Recognition of a Tat pathway signal sequence domain protein by a nanobody

This site on the Tat pathway signal sequence domain protein from Negativicutes poses a mixed chemical problem: a binder must cover aromatic and aliphatic side chains while satisfying nearby backbone groups and an aspartate. Every structure and outcome here is computed, and no binder has been made or tested.

Target: MNRRDFLRNAICMGAGAVLAPLLLADRVEAAWQEPVPFGVPVRETNLSFGPLENRTRTDAIIVHHIGNTNADVSAATVHAWHKANGWSGIGYHFLIRKDGTVERGRPMDTVGAHCYGENSHTVGVNIVGNFEAAWPEKAQLDAAARLLCALSVYYGFAPQKNTIFGHRDFNATACPGCNLYGLLPALIEQAHTFYMAGG

Starting nanobody: QWQLVESGGGLVQAGGSLRLSCTASGFTISGFNMGWYRQTAGNEREWVAFINTKSQTLYADSVKGRFTISRDNAKNTVYLQMNSLKPEDTAVYYCAAKRIGYLNDVHWGQGTPVTVSS

Folding the sequences together gives this model.
Amino acid sequence: MNRRDFLRNAICMGAGAVLAPLLLADRVEAAWQEPVPFGVPVRETNLSFGPLENRTRTDAIIVHHIGNTNADVSAATVHAWHKANGWSGIGYHFLIRKDGTVERGRPMDTVGAHCYGENSHTVGVNIVGNFEAAWPEKAQLDAAARLLCALSVYYGFAPQKNTIFGHRDFNATACPGCNLYGLLPALIEQAHTFYMAGG
Amino acid sequence: QWQLVESGGGLVQAGGSLRLSCTASGFTISGFNMGWYRQTAGNEREWVAFINTKSQTLYADSVKGRFTISRDNAKNTVYLQMNSLKPEDTAVYYCAAKRIGYLNDVHWGQGTPVTVSS
């Protein structure tokens, strides 16, 4: 091993070793704890994304379901599906598991890939299930109402009919499924009640 | 060179009041959502109060009705008025700022200790 190879190896090893632990530690310490303390903790997923763009204006939230399965799929599973489609990663910003656990999808202040024509100004929230055939769990609806309130306060709008939508309001799709879509007015009302009460 | 500096902490008897201040330097808070968090030894940092750029507020259940967050953008300062203090409120209190629409644009203060004696 010559001197040049030794220095190159030392630089890569030192930079990699130092940066990797510091980056992980810095990310944990510096992570913004979003308004999860509204009683809906967000499970961080640490997913790796391809190129993303900042979403600098947000005035609405779009509600989705999985659709092709009623199974309890994770944000990591959806991430793998969306990467296989050639996307930067999971297109939704949040995903609500069957037990009501809220998982982080795409970083919140980035342009999503969840609703054609609307991604540049909206947050995408996926409630896991097939709500053409099944019903959301109570835990999912409770978590969704709190999350919708938290996101609405974060972005500075009230949760209401003209700020919280189903995917089908904008595109030719059954998403978020007839059963969840039919519950959407009640879900919005509950989020609005939390909003008026200060969380 | 961006900084958030908390002040106003100290020792107070149960039932008393304190007002915490958080002043920013190196940036203006007008475009930032602001929050107060608290931490006790051996525990994760707990969210306490939140105020957005339009002065809409949210509170943790444990402090609702007792604590009030406010902002004065002209003074580049966020406040936490803490009333009816309990020993359970003893913690180091941290101010935080998050810029809307910009990934990872978060600033934390160094903390101000609050001790509520019984």
């Amino acid at each position: 091993m010559n001197r040049r190879d030794f220095l190159r190896n030392a630089i890569c090893m030192g930079a990699g070793a130092v940066l990797a632990p510091l980056l992980l530690a810095d990310r944990v310490e510096a992570a913004w704890q979003e308004p999860v303390p509204f009683g809906v903790p967000v499970r961080e997923t640490n997913l790796s994304f391809g190129p993303l763009e900042n979403r600098t204006r947000t005035d609405a939230i779009i509600v989705h379901h999985i659709g092709n399965t009623n199974a309890d799929v994770s944000a990591a599973t959806v991430h793998a599906w969306h990467k296989a489609n050639g996307w930067s990663g999971i297109g939704y910003h949040f995903l609500i598991r069957k037990d009501g656990t809220v998982e982080r999808g795409r970083p919140m202040d980035t342009v999503g890939a969840h609703c054609y024509g609307e991604n540049s100004h909206t947050v995408g929230v996926n409630i896991v299930g097939n709500f053409e055939a099944a019903w959301p769990e109570k835990a999912q609806l409770d978590a969704a109402a709190r999350l919708l309130c938290a996101l609405s306060v974060y972005y500075g709008f009230a949760p209401q009919k003209n700020t919280i939508f189903g995917h089908r309001d904008f595109n030719a799709t059954a998403c978020p499924g007839c059963n969840l879509y039919g519950l959407l007015p009640a879900l919005i009302e509950q989020a609005h009640t939390f909003y008026m009460a200060g969380g | 060179q961006w900084q958030l500096v908390e002040s106003g902490g100290g020792l107070v008897q149960a039932g008393g009041s304190l007002r915490l201040s958080c002043t920013a330097s190196g940036f203006t808070i007008s475009g930032f959502n602001m929050g107060w968090y608290r931490q006790t030894a051996g525990n994760e940092r707990e969210w306490v109060a939140f105020i957005n750029t339009k002065s809409q507020t949210l509170y943790a259940d444990s402090v609702k009705g007792r604590f009030t967050i406010s902002r004065d953008n002209a003074k580049n300062t966020v406040y936490l008025q803490m009333n009816s203090l309990k020993p359970e409120d003893t913690a180091v209190y941290y101010c935080a700022a998050k810029r809307i629409g910009y990934l990872n644009d978060v600033h934390w203060g160094q903390g101000t200790p609050v001790t509520v004696s019984s």

Numbering is sequential along each chain, not by antibody convention. Initially, the binder's CDR1 and CDR2 loops meet the target helix bearing V153 and Y154, while CDR3 reaches target W32, T56 and D109. Each round changes binder residues in the current lead, and only improvements are carried forward.

Round 1. F50→Y/K98→M/I100→E/L103→N alters CDR2 and CDR3. F50 rests on target V153 and Y154, K98 forms a salt bridge with target D109, I100 meets target Y155, and L103 touches target P107 and T110. After these changes, the binder shows a large predicted loss in affinity. No reliable pose emerges, so the cause cannot be assigned.

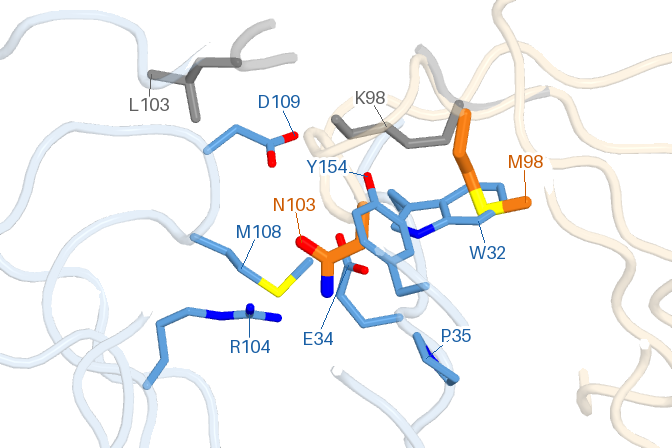
L103→N and K98→M near target W32, D109 and Y154, with old side chains gray, new ones orange and target residues blue. Each close-up shows one of several predicted models, with close polar atoms joined by dashes; the text counts only contacts that most of the models share.

Round 2. I100→P replaces the CDR3 isoleucine lying against target Y155. Introduced into the current lead, it produces a large gain in predicted binding and is kept. The binder shifts: proline touches target Y154 and Y155, the L103 backbone bonds to target N54, and K98 and V106 leave target W32. Proline's ring restricts the backbone, probably favoring a loop shape that fits here.

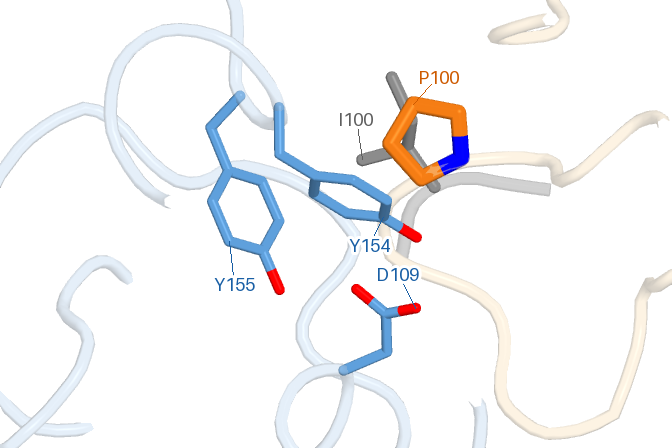
I100→P near target D109, Y154 and Y155.

Round 3. The binder is altered by G101→N, at a CDR3 glycine whose backbone bonds to target D109. Its modelled grip stays about the same, and the change is dropped. In a shifted pose, asparagine adds hydrogen bonds to target N54 and T58 and lies against T56, R57 and Y155. Binder Y102 loses target T56, which may offset these additions.

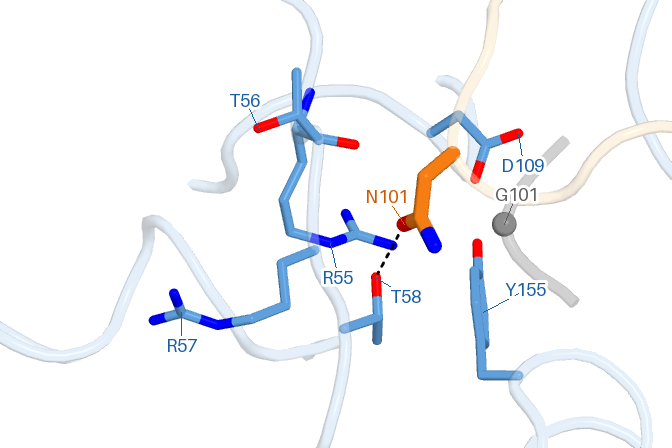
G101→N near target T56, R57, T58 and D109.

Round 4. N104→S/D105→R affects CDR3, where N104 grazes target A31 and W32 and D105 has no lasting partner. What the pair does is sharply reduce predicted binding. Neither new residue engages the target, and the binder moves, losing contacts with target N54, T56 and Y154. An indirect effect on loop shape or charge seems likely.

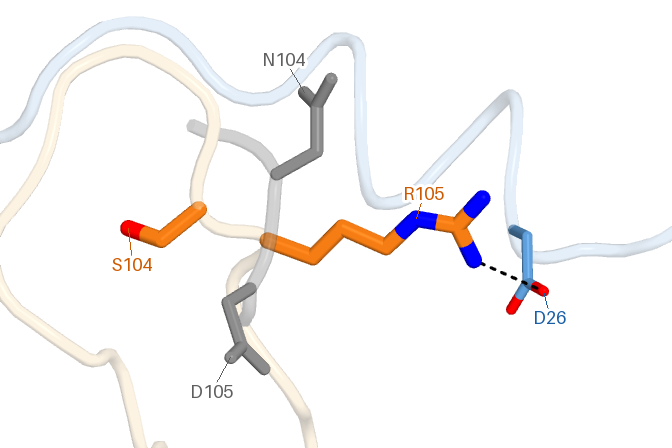
N104→S/D105→R with target D26.

Round 5. G101→N/Y102→Q replaces both the glycine bonded to target D109 and the tyrosine resting on target T56. Swap these in and the binder ends up stronger in the prediction, becoming the current lead. N101 settles against target T56, R57 and Y155 and bonds to the side chain and backbone of T58, while Q102 only brushes the target. Binder Y59 gains a backbone bond to target G198. Since G101→N alone is neutral, replacing the bulky neighbor may let the asparagine pay off.

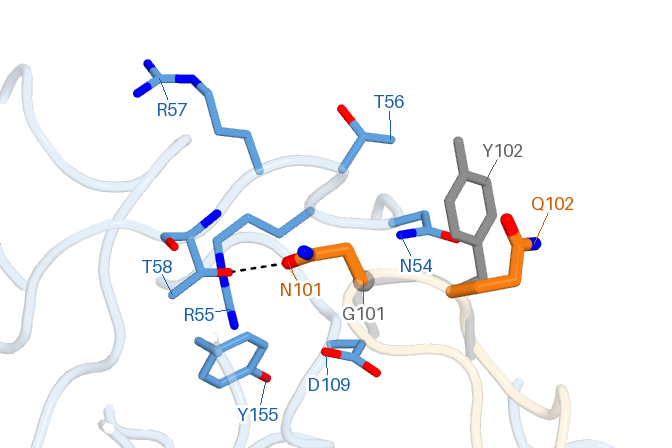
G101→N/Y102→Q near target N54, T56, T58 and D109.

Round 6. N33→I/Y59→E/P100→R/L103→D spans all three CDRs. N33 bonds to the backbone of target Y154 and Y59 to that of G198; P100 covers target Y154 and Y155, and L103 meets target N54, D109 and T110. After these changes, computed affinity falls steeply. There is no dependable pose, though losing the N33 amide or the proline's constraint could contribute.

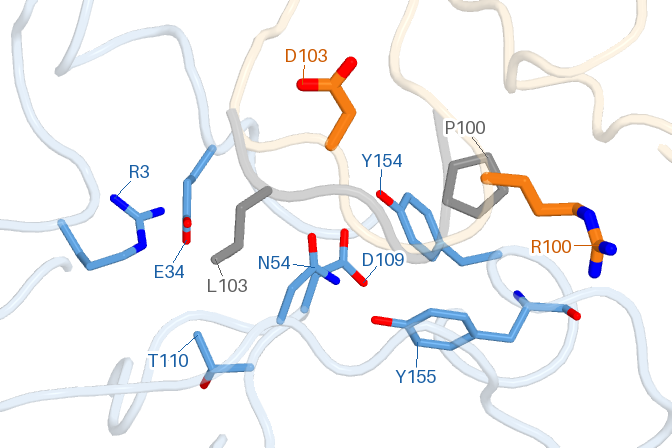
L103→D and P100→R near target D109, Y154 and Y155.

Round 7. K98→I replaces the CDR3 lysine that pairs with target D109 and both touches and hydrogen-bonds to target Y154. Introduced alone, it produces a loss in predicted binding. Isoleucine still touches Y154, and binder N104 gains target W32, but in this loop the packing apparently cannot repay the lost polar bonds.

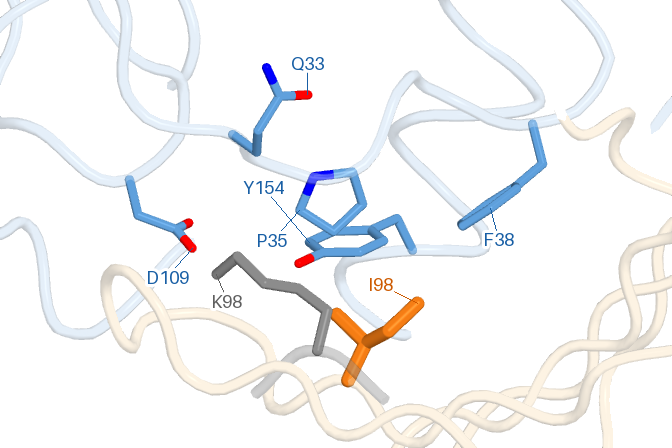
K98→I near target F38, D109 and Y154.

Round 8. The binder is altered by N33→H/K98→R/N101→G/L103→R, at residues bonded to target Y154, D109, T58 and N54, respectively. Its modelled grip is greatly loosened. No trustworthy pose remains; glycine necessarily gives up the N101 side-chain contacts, but the four effects cannot be separated.

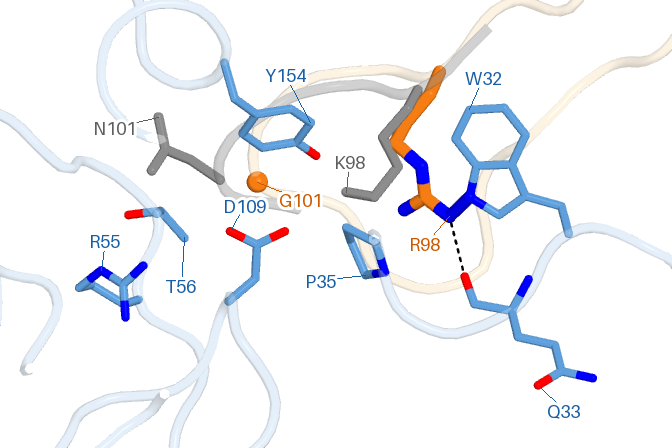
N101→G and K98→R near target T56, D109 and Y154.

Round 9. S55→G/L103→R changes a CDR2 serine without a steady partner and the leucine against target N54, D109 and T110. What this does is leave predicted binding about as it was, so the current lead stands. Arginine covers the same residues, although backbone bonds to target N54 lapse. Its aliphatic stem plausibly stands in for leucine.

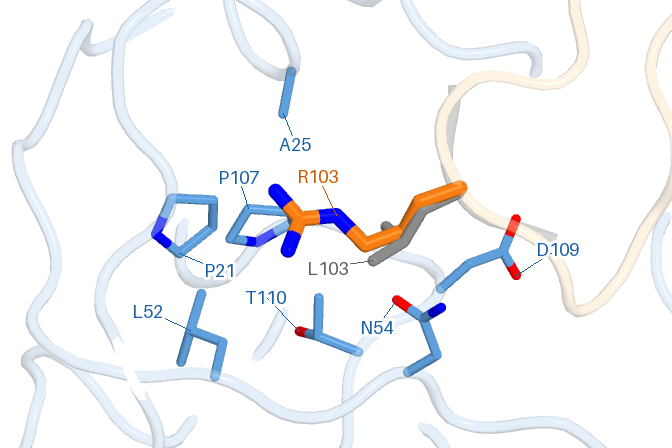
L103→R near target N54, D109 and T110.

Round 10. K54→T/Y59→R/P100→T/L103→I replaces CDR2 residues bonded to the target backbone at G156 and G198, the proline on the target tyrosines, and the leucine beside target D109. With these swapped in, the binder is predicted to end up weaker. T100 and I103 preserve their predecessors' contacts, whereas both CDR2 bonds disappear. Those losses, or a more flexible CDR3, may be responsible.

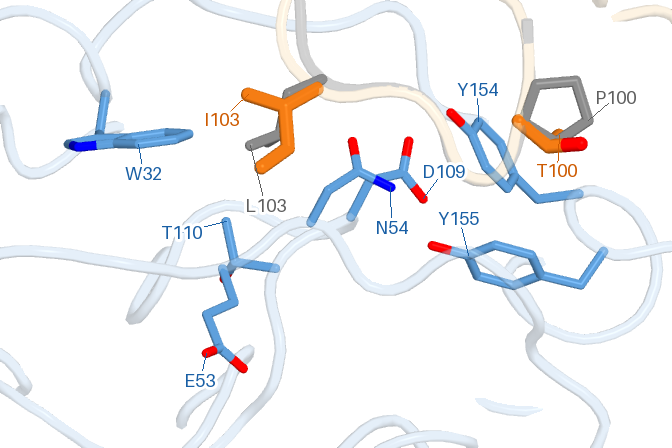
L103→I and P100→T near target N54, D109, Y154 and Y155.

Round 11. N33→D exchanges the CDR1 amide bonded to the backbone of target Y154 for a carboxylate. After this change, the binder shows a large loss in expected affinity and has no credible pose. Aspartate is similar in size but charged and unable to donate a side-chain hydrogen bond, suggesting that this position must satisfy a target carbonyl.

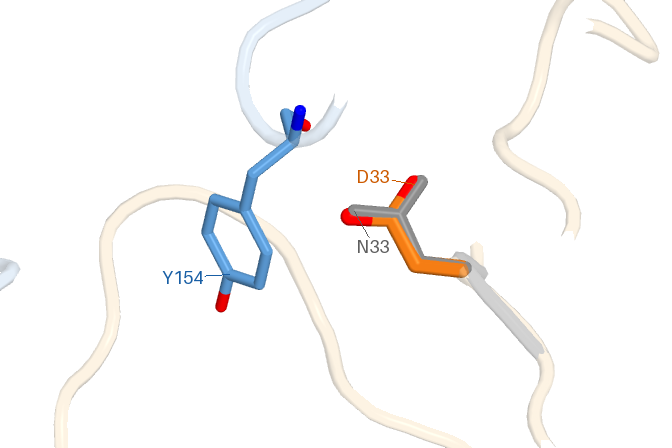
N33→D near target Y154.

Round 12. T57→I/L58→F/L103→I/N104→Y alters CDR2 and CDR3. T57 skims target G198, L58 nestles among target F38, A150, V153 and G198, L103 lies by target D109, and N104 has no stable contact. Introduced together, the changes produce a large loss in computed binding. The pose is unresolved; crowding by binder F58 is one possible cause.

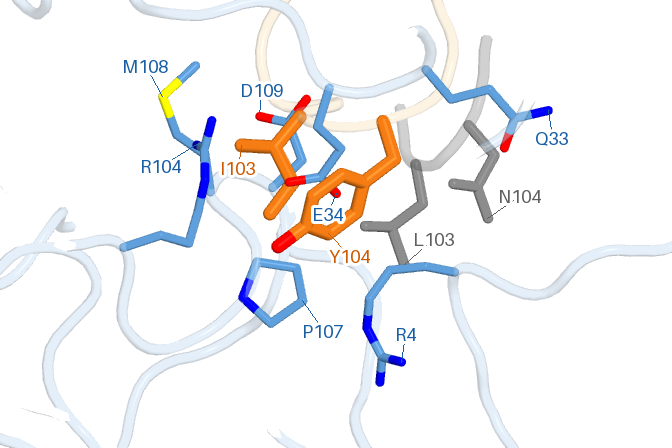
L103→I and N104→Y near target Q33, E34 and D109.

Round 13. The binder is altered by M34→F/L103→R, at a CDR1 methionine lacking steady contact and the leucine on target N54, D109 and T110. Its predicted grip is essentially unchanged, and neither change is kept. F34 stays unengaged and arginine retains leucine's packing. The pose shifts, bringing binder Y37 onto target F38 and taking K98 off target Y154, perhaps an even trade.

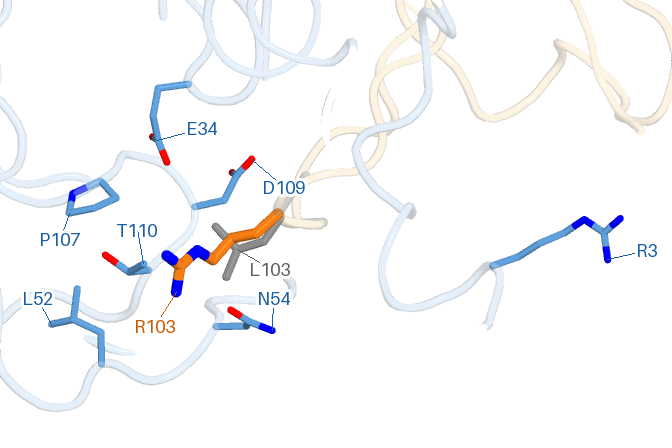
L103→R near target N54, P107, D109 and T110.

Round 14. Q56→T/P100→Y/L103→I/N104→D replaces the CDR2 glutamine on target V153 and Y195, the proline on target Y154 and Y155, the leucine by target N54, and an unengaged asparagine. What the set does is greatly reduce modelled binding. The new residues keep similar packing partners, but the binder shifts and loses hydrogen bonds to target N54 and the T58 backbone. Loop geometry may matter more than which residues are touched.

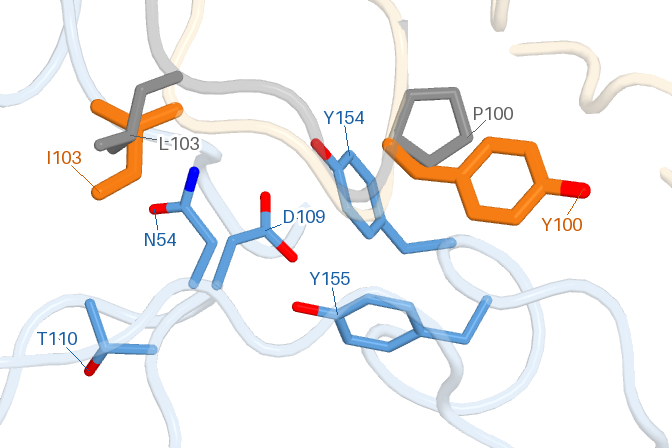
L103→I and P100→Y near target D109, Y154 and Y155.

Round 15. I29→L/K98→I/Q102→H/L103→R changes an unengaged CDR1 residue, the lysine paired with target D109, and the glutamine and leucine beside target N54 and D109. Swap these in and the binder ends up with stronger predicted binding, becoming the current lead. L29 stays unengaged, I98 meets target V36 and Y154, and R103 reaches target W32. The H102 and R103 backbones bond to target D109, and binder N104 engages target Q33 through P35. These backbone bonds may compensate for the salt bridge whose removal appears costly in round 7, but no single change can take the credit.

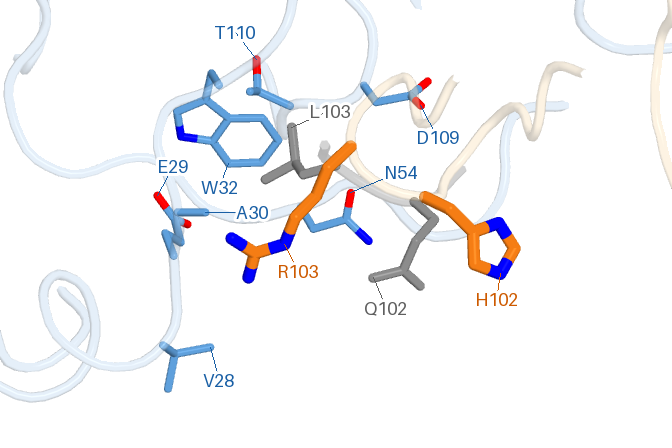
L103→R and Q102→H near target W32, N54 and D109.

Round 16. N52→V/Q56→M replaces CDR2 amides bonded to the target backbone at V153 and Y195, respectively. After these changes, predicted affinity drops far below that of the current lead. No convincing pose is found, plausibly because nonpolar side chains cannot satisfy those backbone groups.

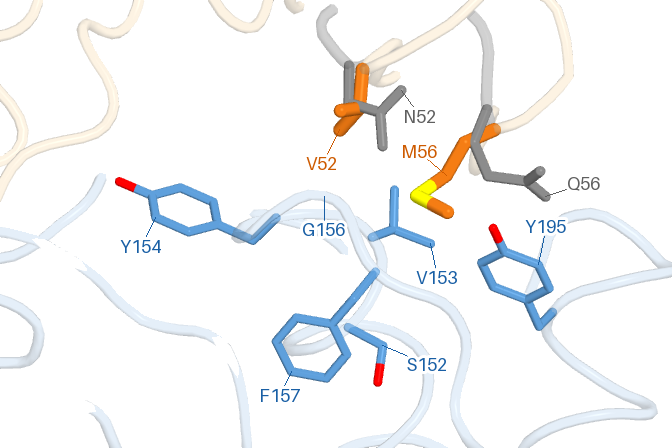
N52→V/Q56→M near target V153, Y154 and Y195.

The best design comes from round 15. It carries I29→L/K98→I/I100→P/G101→N/Y102→H/L103→R relative to the start and is predicted to bind far better.

Final nanobody: QWQLVESGGGLVQAGGSLRLSCTASGFTLSGFNMGWYRQTAGNEREWVAFINTKSQTLYADSVKGRFTISRDNAKNTVYLQMNSLKPEDTAVYYCAAIRPNHRNDVHWGQGTPVTVSS

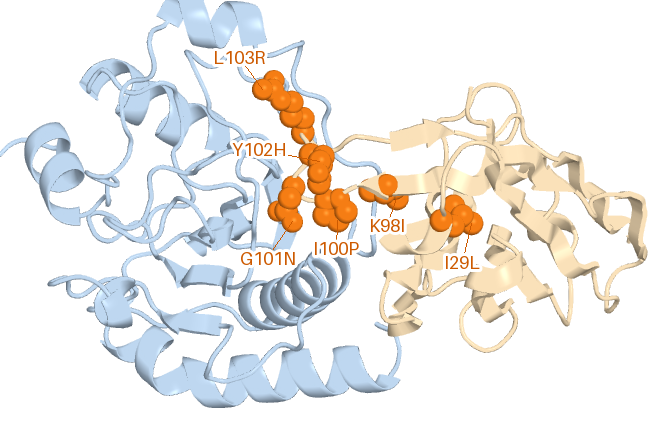
The final complex, with the target pale blue, the binder pale orange and side chains differing from the start as orange spheres.

The predictions favor hydrophobic packing bordered by hydrogen bonds to the target backbone. Binder Y37, W47, F50 and L58 cover the target surface around P37, F38, V153 and Y154, while neutral amides at binder 33, 52 and 56 satisfy backbone groups, with the clearest evidence at 33. In CDR3, they favor proline at 100 against the target tyrosines, and asparagine at 101 beside target T58 once Y102 is replaced. Position 103 accepts leucine or arginine.

The predictions disfavor a carboxylate at binder 33, nonpolar residues at 52 and 56 together, and the N104→S/D105→R pair. They support isoleucine at 98 only with accompanying changes, in a loop that offers target D109 additional backbone partners.